User: I have a nanobody designed against a bacterial aromatic ring hydroxylase. How does it sit on the target?

Target: MIHESTVLDALMDVIDPELGINIVDLGLIYGIEIDEEGDDRGISIQFTLTYPGCPVGDLIQSEIVRVVTEATGLPVGATIIWNPPWNMERMSEAARLELGYPI

Starting design: QVQLVESGGGLVQPGGSLRLSCAASGFTFSNYPMNWYRQVPGQGLEWVTSILVKGKTNYADSVKGRFTVSRDNPKSTVSLQMNSLKPEDTGVYYCMAIDVENLQIVHWGQGTQVTVSS

The two are predicted to dock like this:
């Protein structure tokens, strides 16, 4: 049985290279669906980027698939979604401090 | 008005070195993460390196150990030292600034050509 926390821990290894912060702390993960049985066996990750047209989007998507596949052994799909739009309030307090925002 | 102007490109032999510079104006430079990208002929835009507000650096695997990014906040410049250059490093190099206050605002330079050829 694979818990959502196992997937989240793996996702913390995926770094946005432009900002140097992991994608979980940036608030880029919108959804995680885990199906361990049947024809729908796999993991679906829904994520976004801080802005449309970000050139590292494909790199981030590939890293999501890689780290979650390594952690779970299941087929993994990662889908970019833009609604709702990302905003800075989605970042963890740690991420905001790393970027120099006041708390 | 935000401006980023790259310089230092040129023709160099394999194994050679170049130092690129990016001069920034129109914003508070010390608040911005800075990135280098390159456009390699026949390929898309490739992320090369970043240097963050507090000075942490990140590198693409293809350049790690050969390239060094640095910033000079008083002079509002970011530099890219490129050593052990290979023909596959040929391309147009762009600097890019990300606004820490609003991560949806990005600014691009005009680019500088680097050609590594015998």
């Amino acid at each position: 049985m694979i818990h959502e926390s196992t997937v989240l821990d793996a996702l913390m290894d995926v770094i946005d290279p432009e900002l140097g912060i992991n994608i979980v702390d940036l608030g880029l993960i919108y959804g995680i669906e885990i199906d361990e049985e049947g024809d729908d066996r796999g993991i679906s990750i829904q994520f976004t980027l801080t802005y449309p047209g970000c050139p590292v989007g494909d790199l981030i998507q590939s890293e999501i698939v890689r780290v979650v596949t390594e952690a779970t052994g299941l087929p993994v799909g990662a889908t970019i979604i833009w609604n709702p739009p990302w905003n800075m309030e989605r970042m963890s307090e740690a991420a905001r401090l790393e970027l120099g925002y006041p708390i | 008005q935000v401006q980023l102007v790259e310089s230092g490109g040129g023709l160099v032999q394999p194994g050679g070195s170049l130092r690129l510079s990016c001069a920034a104006s129109g914003f508070t430079f010390s608040n911005y993460p800075m990135n280098w990208y390159r456009q390699v002929p026949g390929q898309g835009l490739e992320w090369v390196t970043s240097i963050l507000v507090k000075g942490k650096t990140n590198y693409a695997d293809s350049v790690k150990g050969r390239f060094t990014v640095s910033r000079d906040n008083p002079k509002s410049t970011v530099s890219l030292q490129m050593n052990s250059l290979k023909p596959e490093d040929t391309g147009v190099y762009y600097c890019m600034a990300i606004d820490v206050e609003n991560l949806q605002i990005v600014h691009w330079g005009q680019g500088t050509q680097v050609t590594v050829s015998s």

Advisor: It rests mostly on target loops. Numbering each chain sequentially, binder Y37 hydrogen-bonds to target E18, with N35, M96 and I98 packed around that glutamate. Framework residues cover target P17, P55 and V56, while CDR3 reaches target T50, Y51, W86 and Y101. All structures and outcomes here are computed, and no binding has been measured.

User: What happens with N to L at position 58 and L to N at position 103?

Advisor: Predicted affinity falls sharply, and the starting design stays the running best. Originally, N58 in CDR2 grazes target P17 and G20, and L103 in CDR3 lies against target L19 and W86. The variant has no reliable pose, so contacts cannot explain the drop.

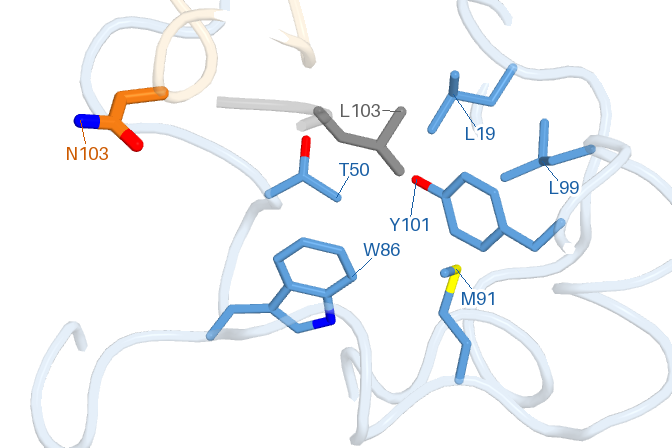
L to N at position 103, overlaid on the earlier pose near target L19 and W86, with the old side chain gray, the new orange and target residues blue. In every panel, a dashed line is a polar contact in that particular model; the text goes by what most predictions agree on, which may be fewer bonds.

User: And K to N at position 54 with I to R at position 98?

Advisor: This ranks higher and becomes the running best. Binder R98 keeps isoleucine's packing on target E18 and L19, adding a salt bridge to E18, a hydrogen bond to T50 and contact with Y51. Pairing that acid plausibly outweighs the hydrogen bond that binder K54 made to target L97's backbone.

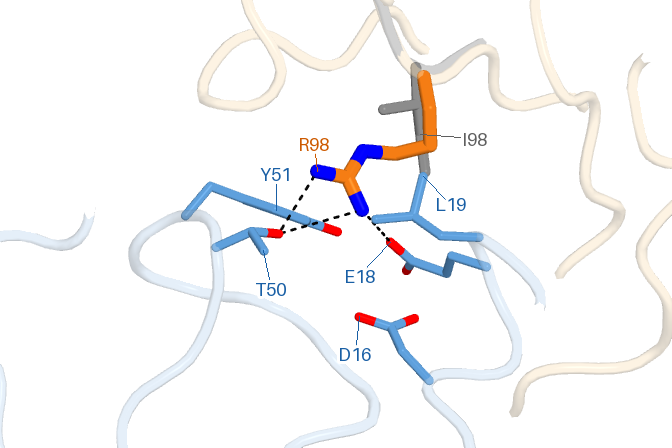
I to R at position 98, beside target E18, T50 and Y51.

User: What about P to F at position 33 with L to N at position 103?

Advisor: The calculation favors this pair, and both changes carry forward. In CDR1, F33 packs against target L19, which proline only brushed. Binder N103 trades leucine's contacts with target W86 and M91 for a hydrogen bond to T50's backbone. Either could drive the gain, but asparagine here is evidently not harmful in every setting.

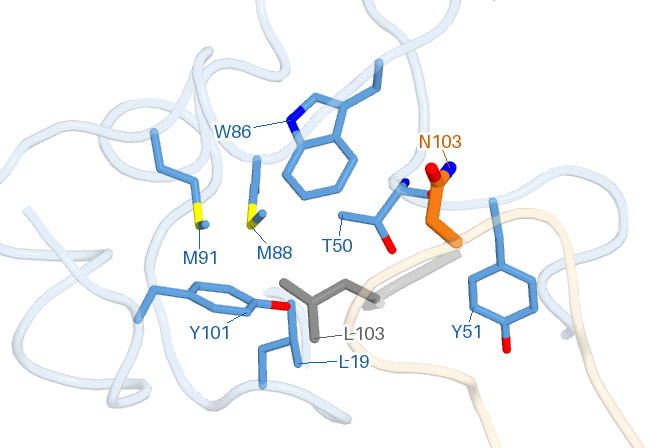
L to N at position 103, near target T50, W86 and M91.

User: N to R at position 58 and Q to H at position 104?

Advisor: The result is a much poorer predicted binder, so neither is kept. Binder N58 by now hydrogen-bonds to target E18's backbone. Arginine bonds to P17's instead and lies across L19 and G20. Neither residue at binder position 104 holds a steady contact, so the displaced bond is the likelier cause.

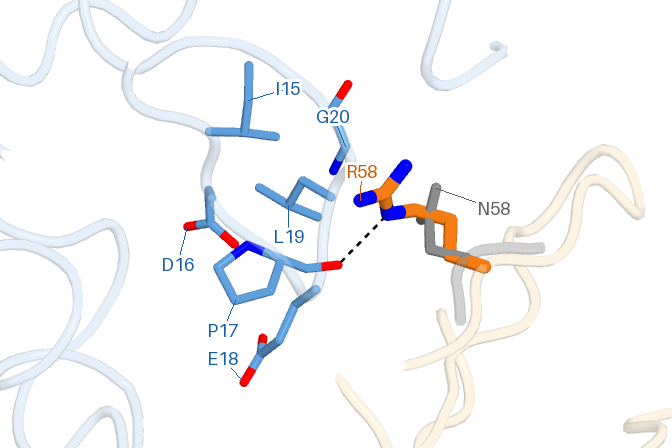
N to R at position 58, beside target P17 through G20.

User: How about F to K at position 33 and V to A at position 100?

Advisor: By the model, it is far less likely to bind, and no dependable pose emerges. Binder F33 covers target L19 and V100 meets target Y101 in the running best, so the changes probably weaken hydrophobic packing.

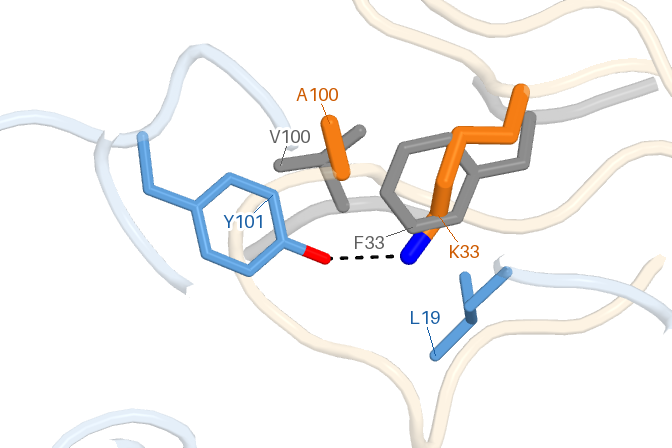
F to K at position 33 and V to A at position 100, with target L19 and Y101.

User: V to I at position 53 and E to W at position 101?

Advisor: Predicted affinity rises, giving a new running best. Binder E101 had no stable contact, whereas tryptophan spreads over target M88, Y101 and P102, a largely nonpolar surface suited to a broad ring. Binder I53 also meets target G100, where valine only skimmed L99. Both may contribute.

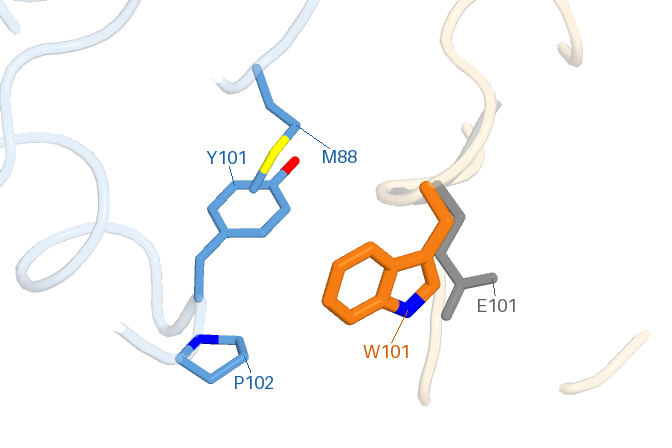
E to W at position 101, against target M88, Y101 and P102.

User: N to G at position 35 with I to L at position 53?

Advisor: That ranks lower, leaving the running best unchanged. Leucine still touches target G100, but glycine loses binder N35's packing on target E18, perhaps leaving a gap. Hydrogen bonds from CDR3 also rearrange.

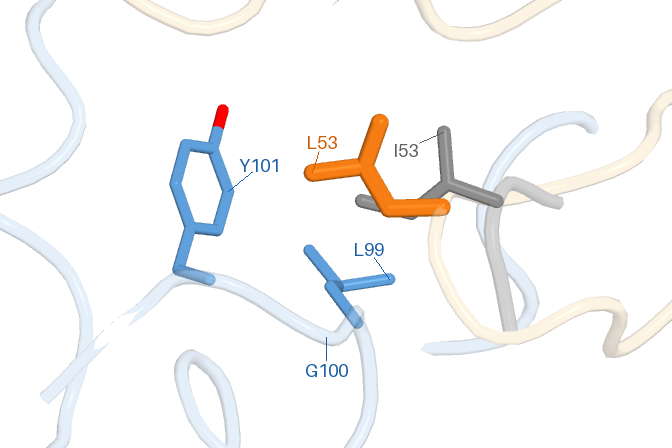
I to L at position 53, near target L99, G100 and Y101.

User: N to G at position 54 and W to R at position 101?

Advisor: The calculation disfavors them. In the running best, binder N54 now hydrogen-bonds to target E98's backbone and touches G100, while glycine merely grazes L99. Binder R101 reaches target M88 and Y101 but misses P102. Either loss could matter.

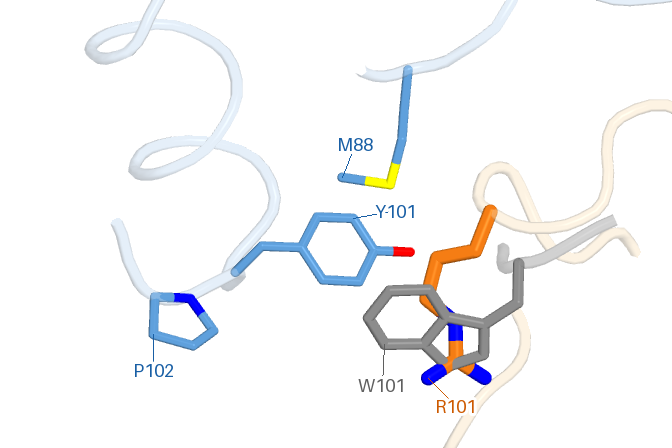
W to R at position 101, with target M88, Y101 and P102.

User: What do S to G at position 50 and R to G at position 98 do?

Advisor: Predicted affinity falls steeply. Binder S50 hydrogen-bonds to target E18's backbone while R98 pairs with its charge and contacts T50 and Y51. Neither glycine holds a contact, so the glutamate loses both partners, which likely explains the drop.

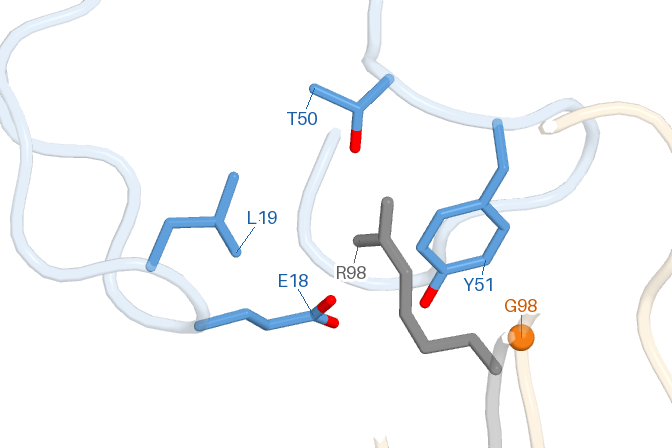
R to G at position 98, beside target E18, T50 and Y51.

User: I to Y at position 53 and N to Q at position 103?

Advisor: This is a poorer predicted binder. Tyrosine replaces packing on target G100 with a hydrogen bond to its backbone. In the running best, binder N103 bonds to the backbones of target T50 and W86. The longer glutamine still touches W86 but bonds to Y101 instead.

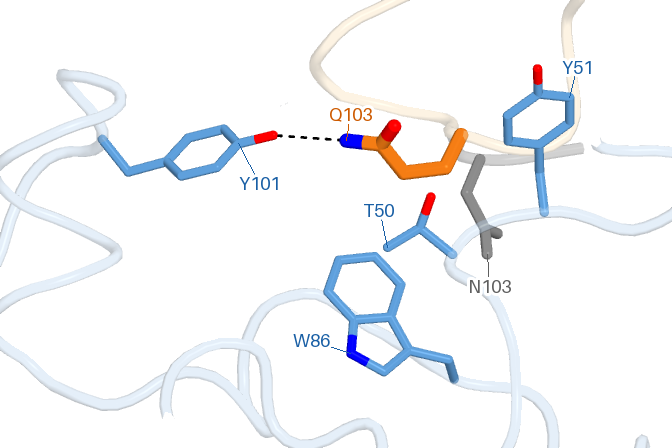
N to Q at position 103, among target T50, W86 and Y101.

User: And N to Q at both position 54 and position 103?

Advisor: It ranks below the running best. Binder Q54 keeps contact with target G100 but loses the bond to E98's backbone, and Q103 again switches to target Y101. The amide group is the same, which suggests that side-chain length matters.

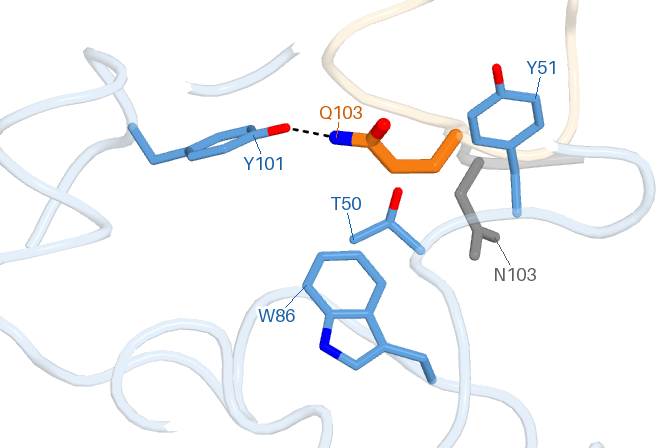
N to Q at position 103, near target T50, W86 and Y101.

User: N to H at position 35 with L to F at position 52?

Advisor: The model makes this much less likely to bind. Histidine still packs on target E18, and phenylalanine adds E18 and L19 to leucine's contact with L99. However, binder N58 and N103 lose their bonds to the backbones of target E18 and T50. The rings may crowd the site.

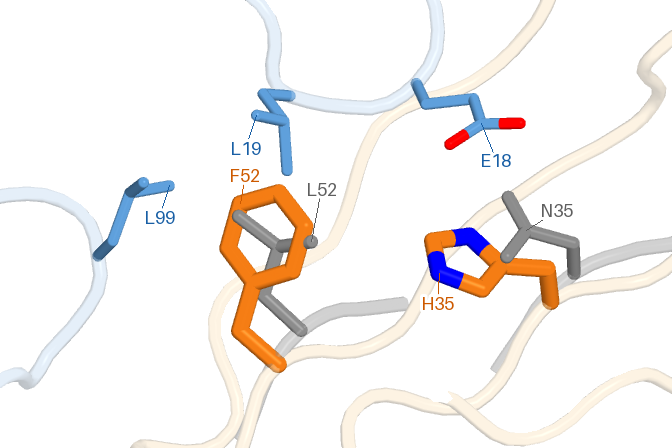
L to F at position 52 and N to H at position 35, around target E18, L19 and L99.

User: F to K at position 33 and I to L at position 53?

Advisor: The pair is strongly disfavored by the calculation. Binder F33 spans target L19 and Y101, but lysine reaches only L19, and binder L53 slips off target G100. Both lysine variants fare badly, suggesting this nonpolar spot prefers a ring to a charge.

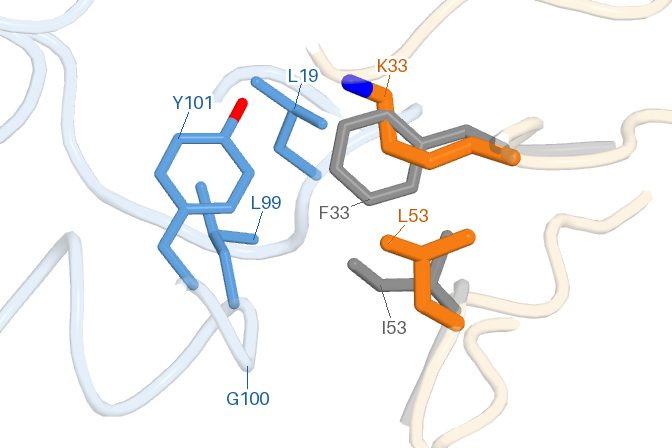
F to K at position 33 and I to L at position 53, with target L19, G100 and Y101.

User: N to R at position 54 and N to L at position 103?

Advisor: This ranks far lower. Arginine loses the bond to target E98's backbone and scarcely reaches G100. Leucine packs on target W86, but its side chain cannot form asparagine's hydrogen bonds. Packing alone seems a poor substitute.

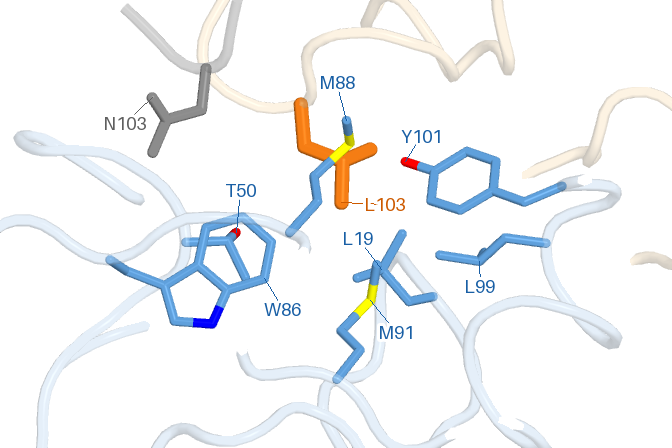
N to L at position 103, near target T50 and W86.

User: S to W at position 50 with N to I at position 58?

Advisor: Predicted affinity falls a long way, with no trustworthy pose. Both original side chains bond to target E18's backbone, and bulky, largely nonpolar replacements may simply not fit there.

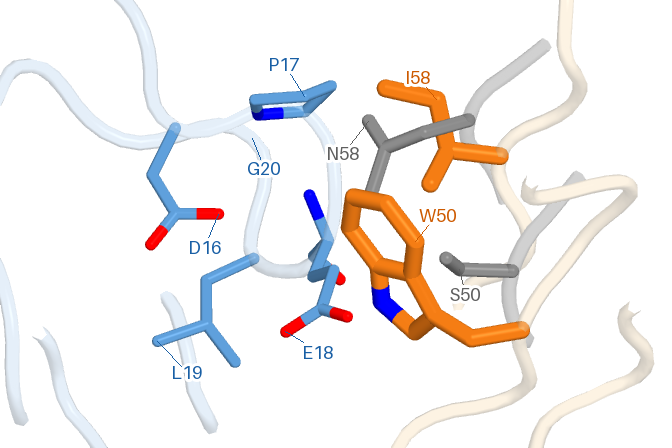
S to W at position 50 and N to I at position 58, by target P17, E18 and L19.

User: N to L at position 58 and R to T at position 98?

Advisor: It is less likely to bind, by the model. Leucine exchanges the bond to target E18's backbone for packing on L19 and G20. Threonine still touches target Y51 but loses the E18 salt bridge and the T50 bond. The new packing apparently does not compensate.

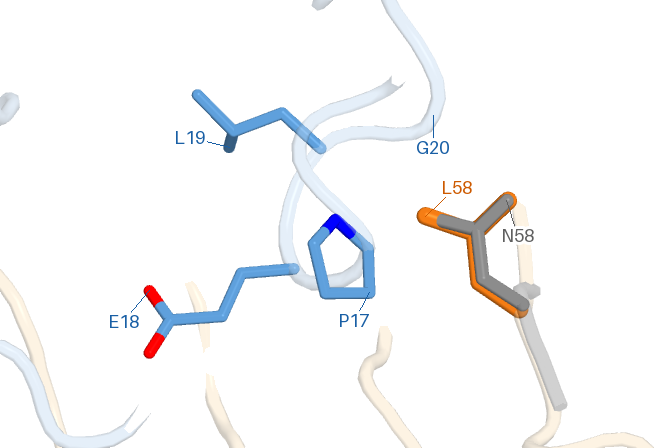
N to L at position 58, beside target E18, L19 and G20.

User: S to R at position 50 and N to S at position 54?

Advisor: That makes a far poorer predicted binder, with no settled pose. The replaced residues bond to the backbones of target E18 and E98. Arginine might seem a match for E18, but it may be too large for serine's place.

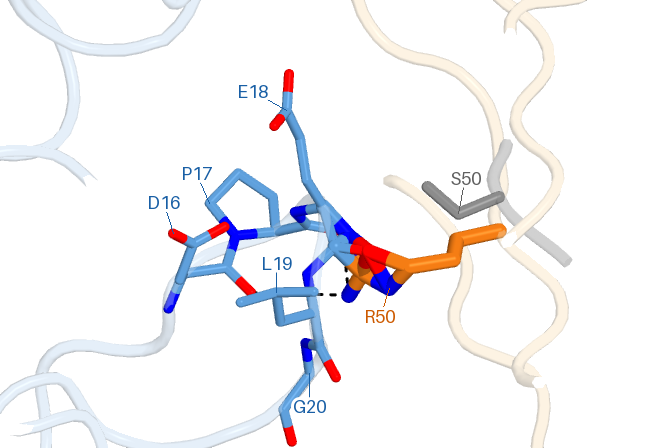
S to R at position 50, near target D16, P17 and E18.

User: F to S at position 33 with N to V at position 103?

Advisor: The calculation heavily disfavors this. Serine gives up the ring's contacts with target L19 and Y101. Valine keeps touching target W86 but loses the bonds to the T50 and W86 backbones. Both losses probably count.

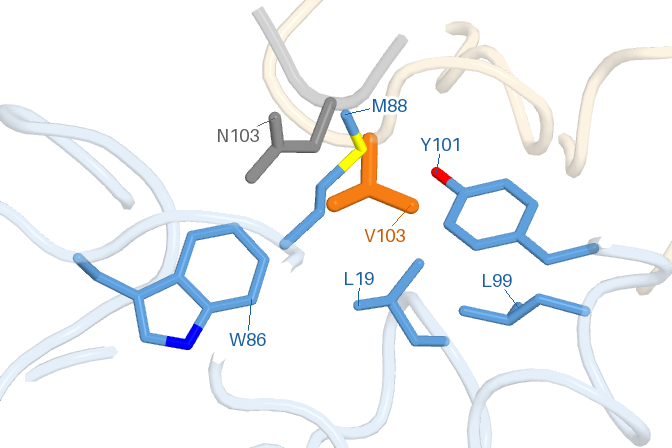
N to V at position 103, with the old binder overlaid on the new pose, near target W86 and Y101.

User: S to P at position 50 and N to D at position 58?

Advisor: The variant ranks much lower and cannot be placed reliably. Neither new side chain can donate a hydrogen bond to target E18's backbone, and aspartate may also be repelled by that acidic loop.

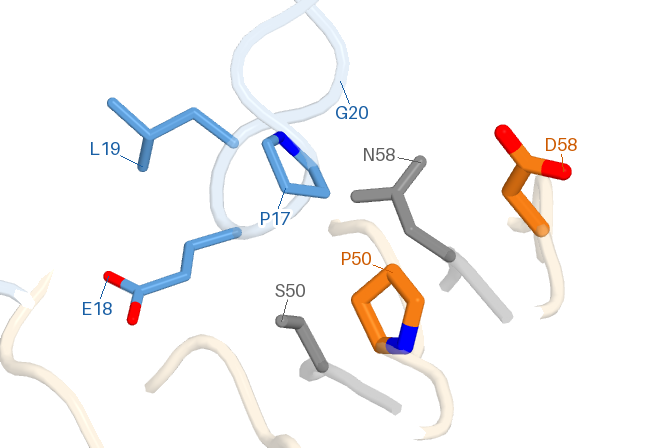
S to P at position 50 and N to D at position 58, beside target P17 through G20.

User: Which design is best overall?

Advisor: The one from step six, which ranks far above the start and has a confidently predicted interface. It carries F33, I53, N54, R98, W101 and N103.

Final design: QVQLVESGGGLVQPGGSLRLSCAASGFTFSNYFMNWYRQVPGQGLEWVTSILINGKTNYADSVKGRFTVSRDNPKSTVSLQMNSLKPEDTGVYYCMARDVWNNQIVHWGQGTQVTVSS

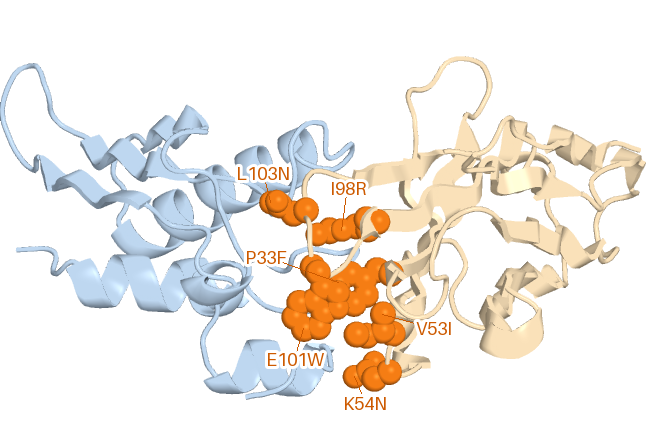
The whole final complex, with the target pale blue, the binder pale orange and side chains that differ from the start as orange spheres.

User: So what does this target want from a binder?

Advisor: Changes come in pairs, so individual roles are inferred. The predictions favor surrounding target E18: binder R98 for its charge, Y37 for a hydrogen bond, N35 for packing, and small polar S50 and N58 for its backbone.

They also favor aromatic rings on the nonpolar patches, with binder F33 on target L19 and Y101, and W101 on target M88, Y101 and P102. Binder V100 and I53 add compact packing on target Y101 and G100, while framework residues cover target P17 and P55. Asparagines at binder positions 54 and 103 have the right reach for the backbones of target E98, T50 and W86.

The predictions argue against crowding or emptying the site around E18, replacing the rings with charged or small side chains, and lengthening those asparagines or swapping them for nonpolar residues.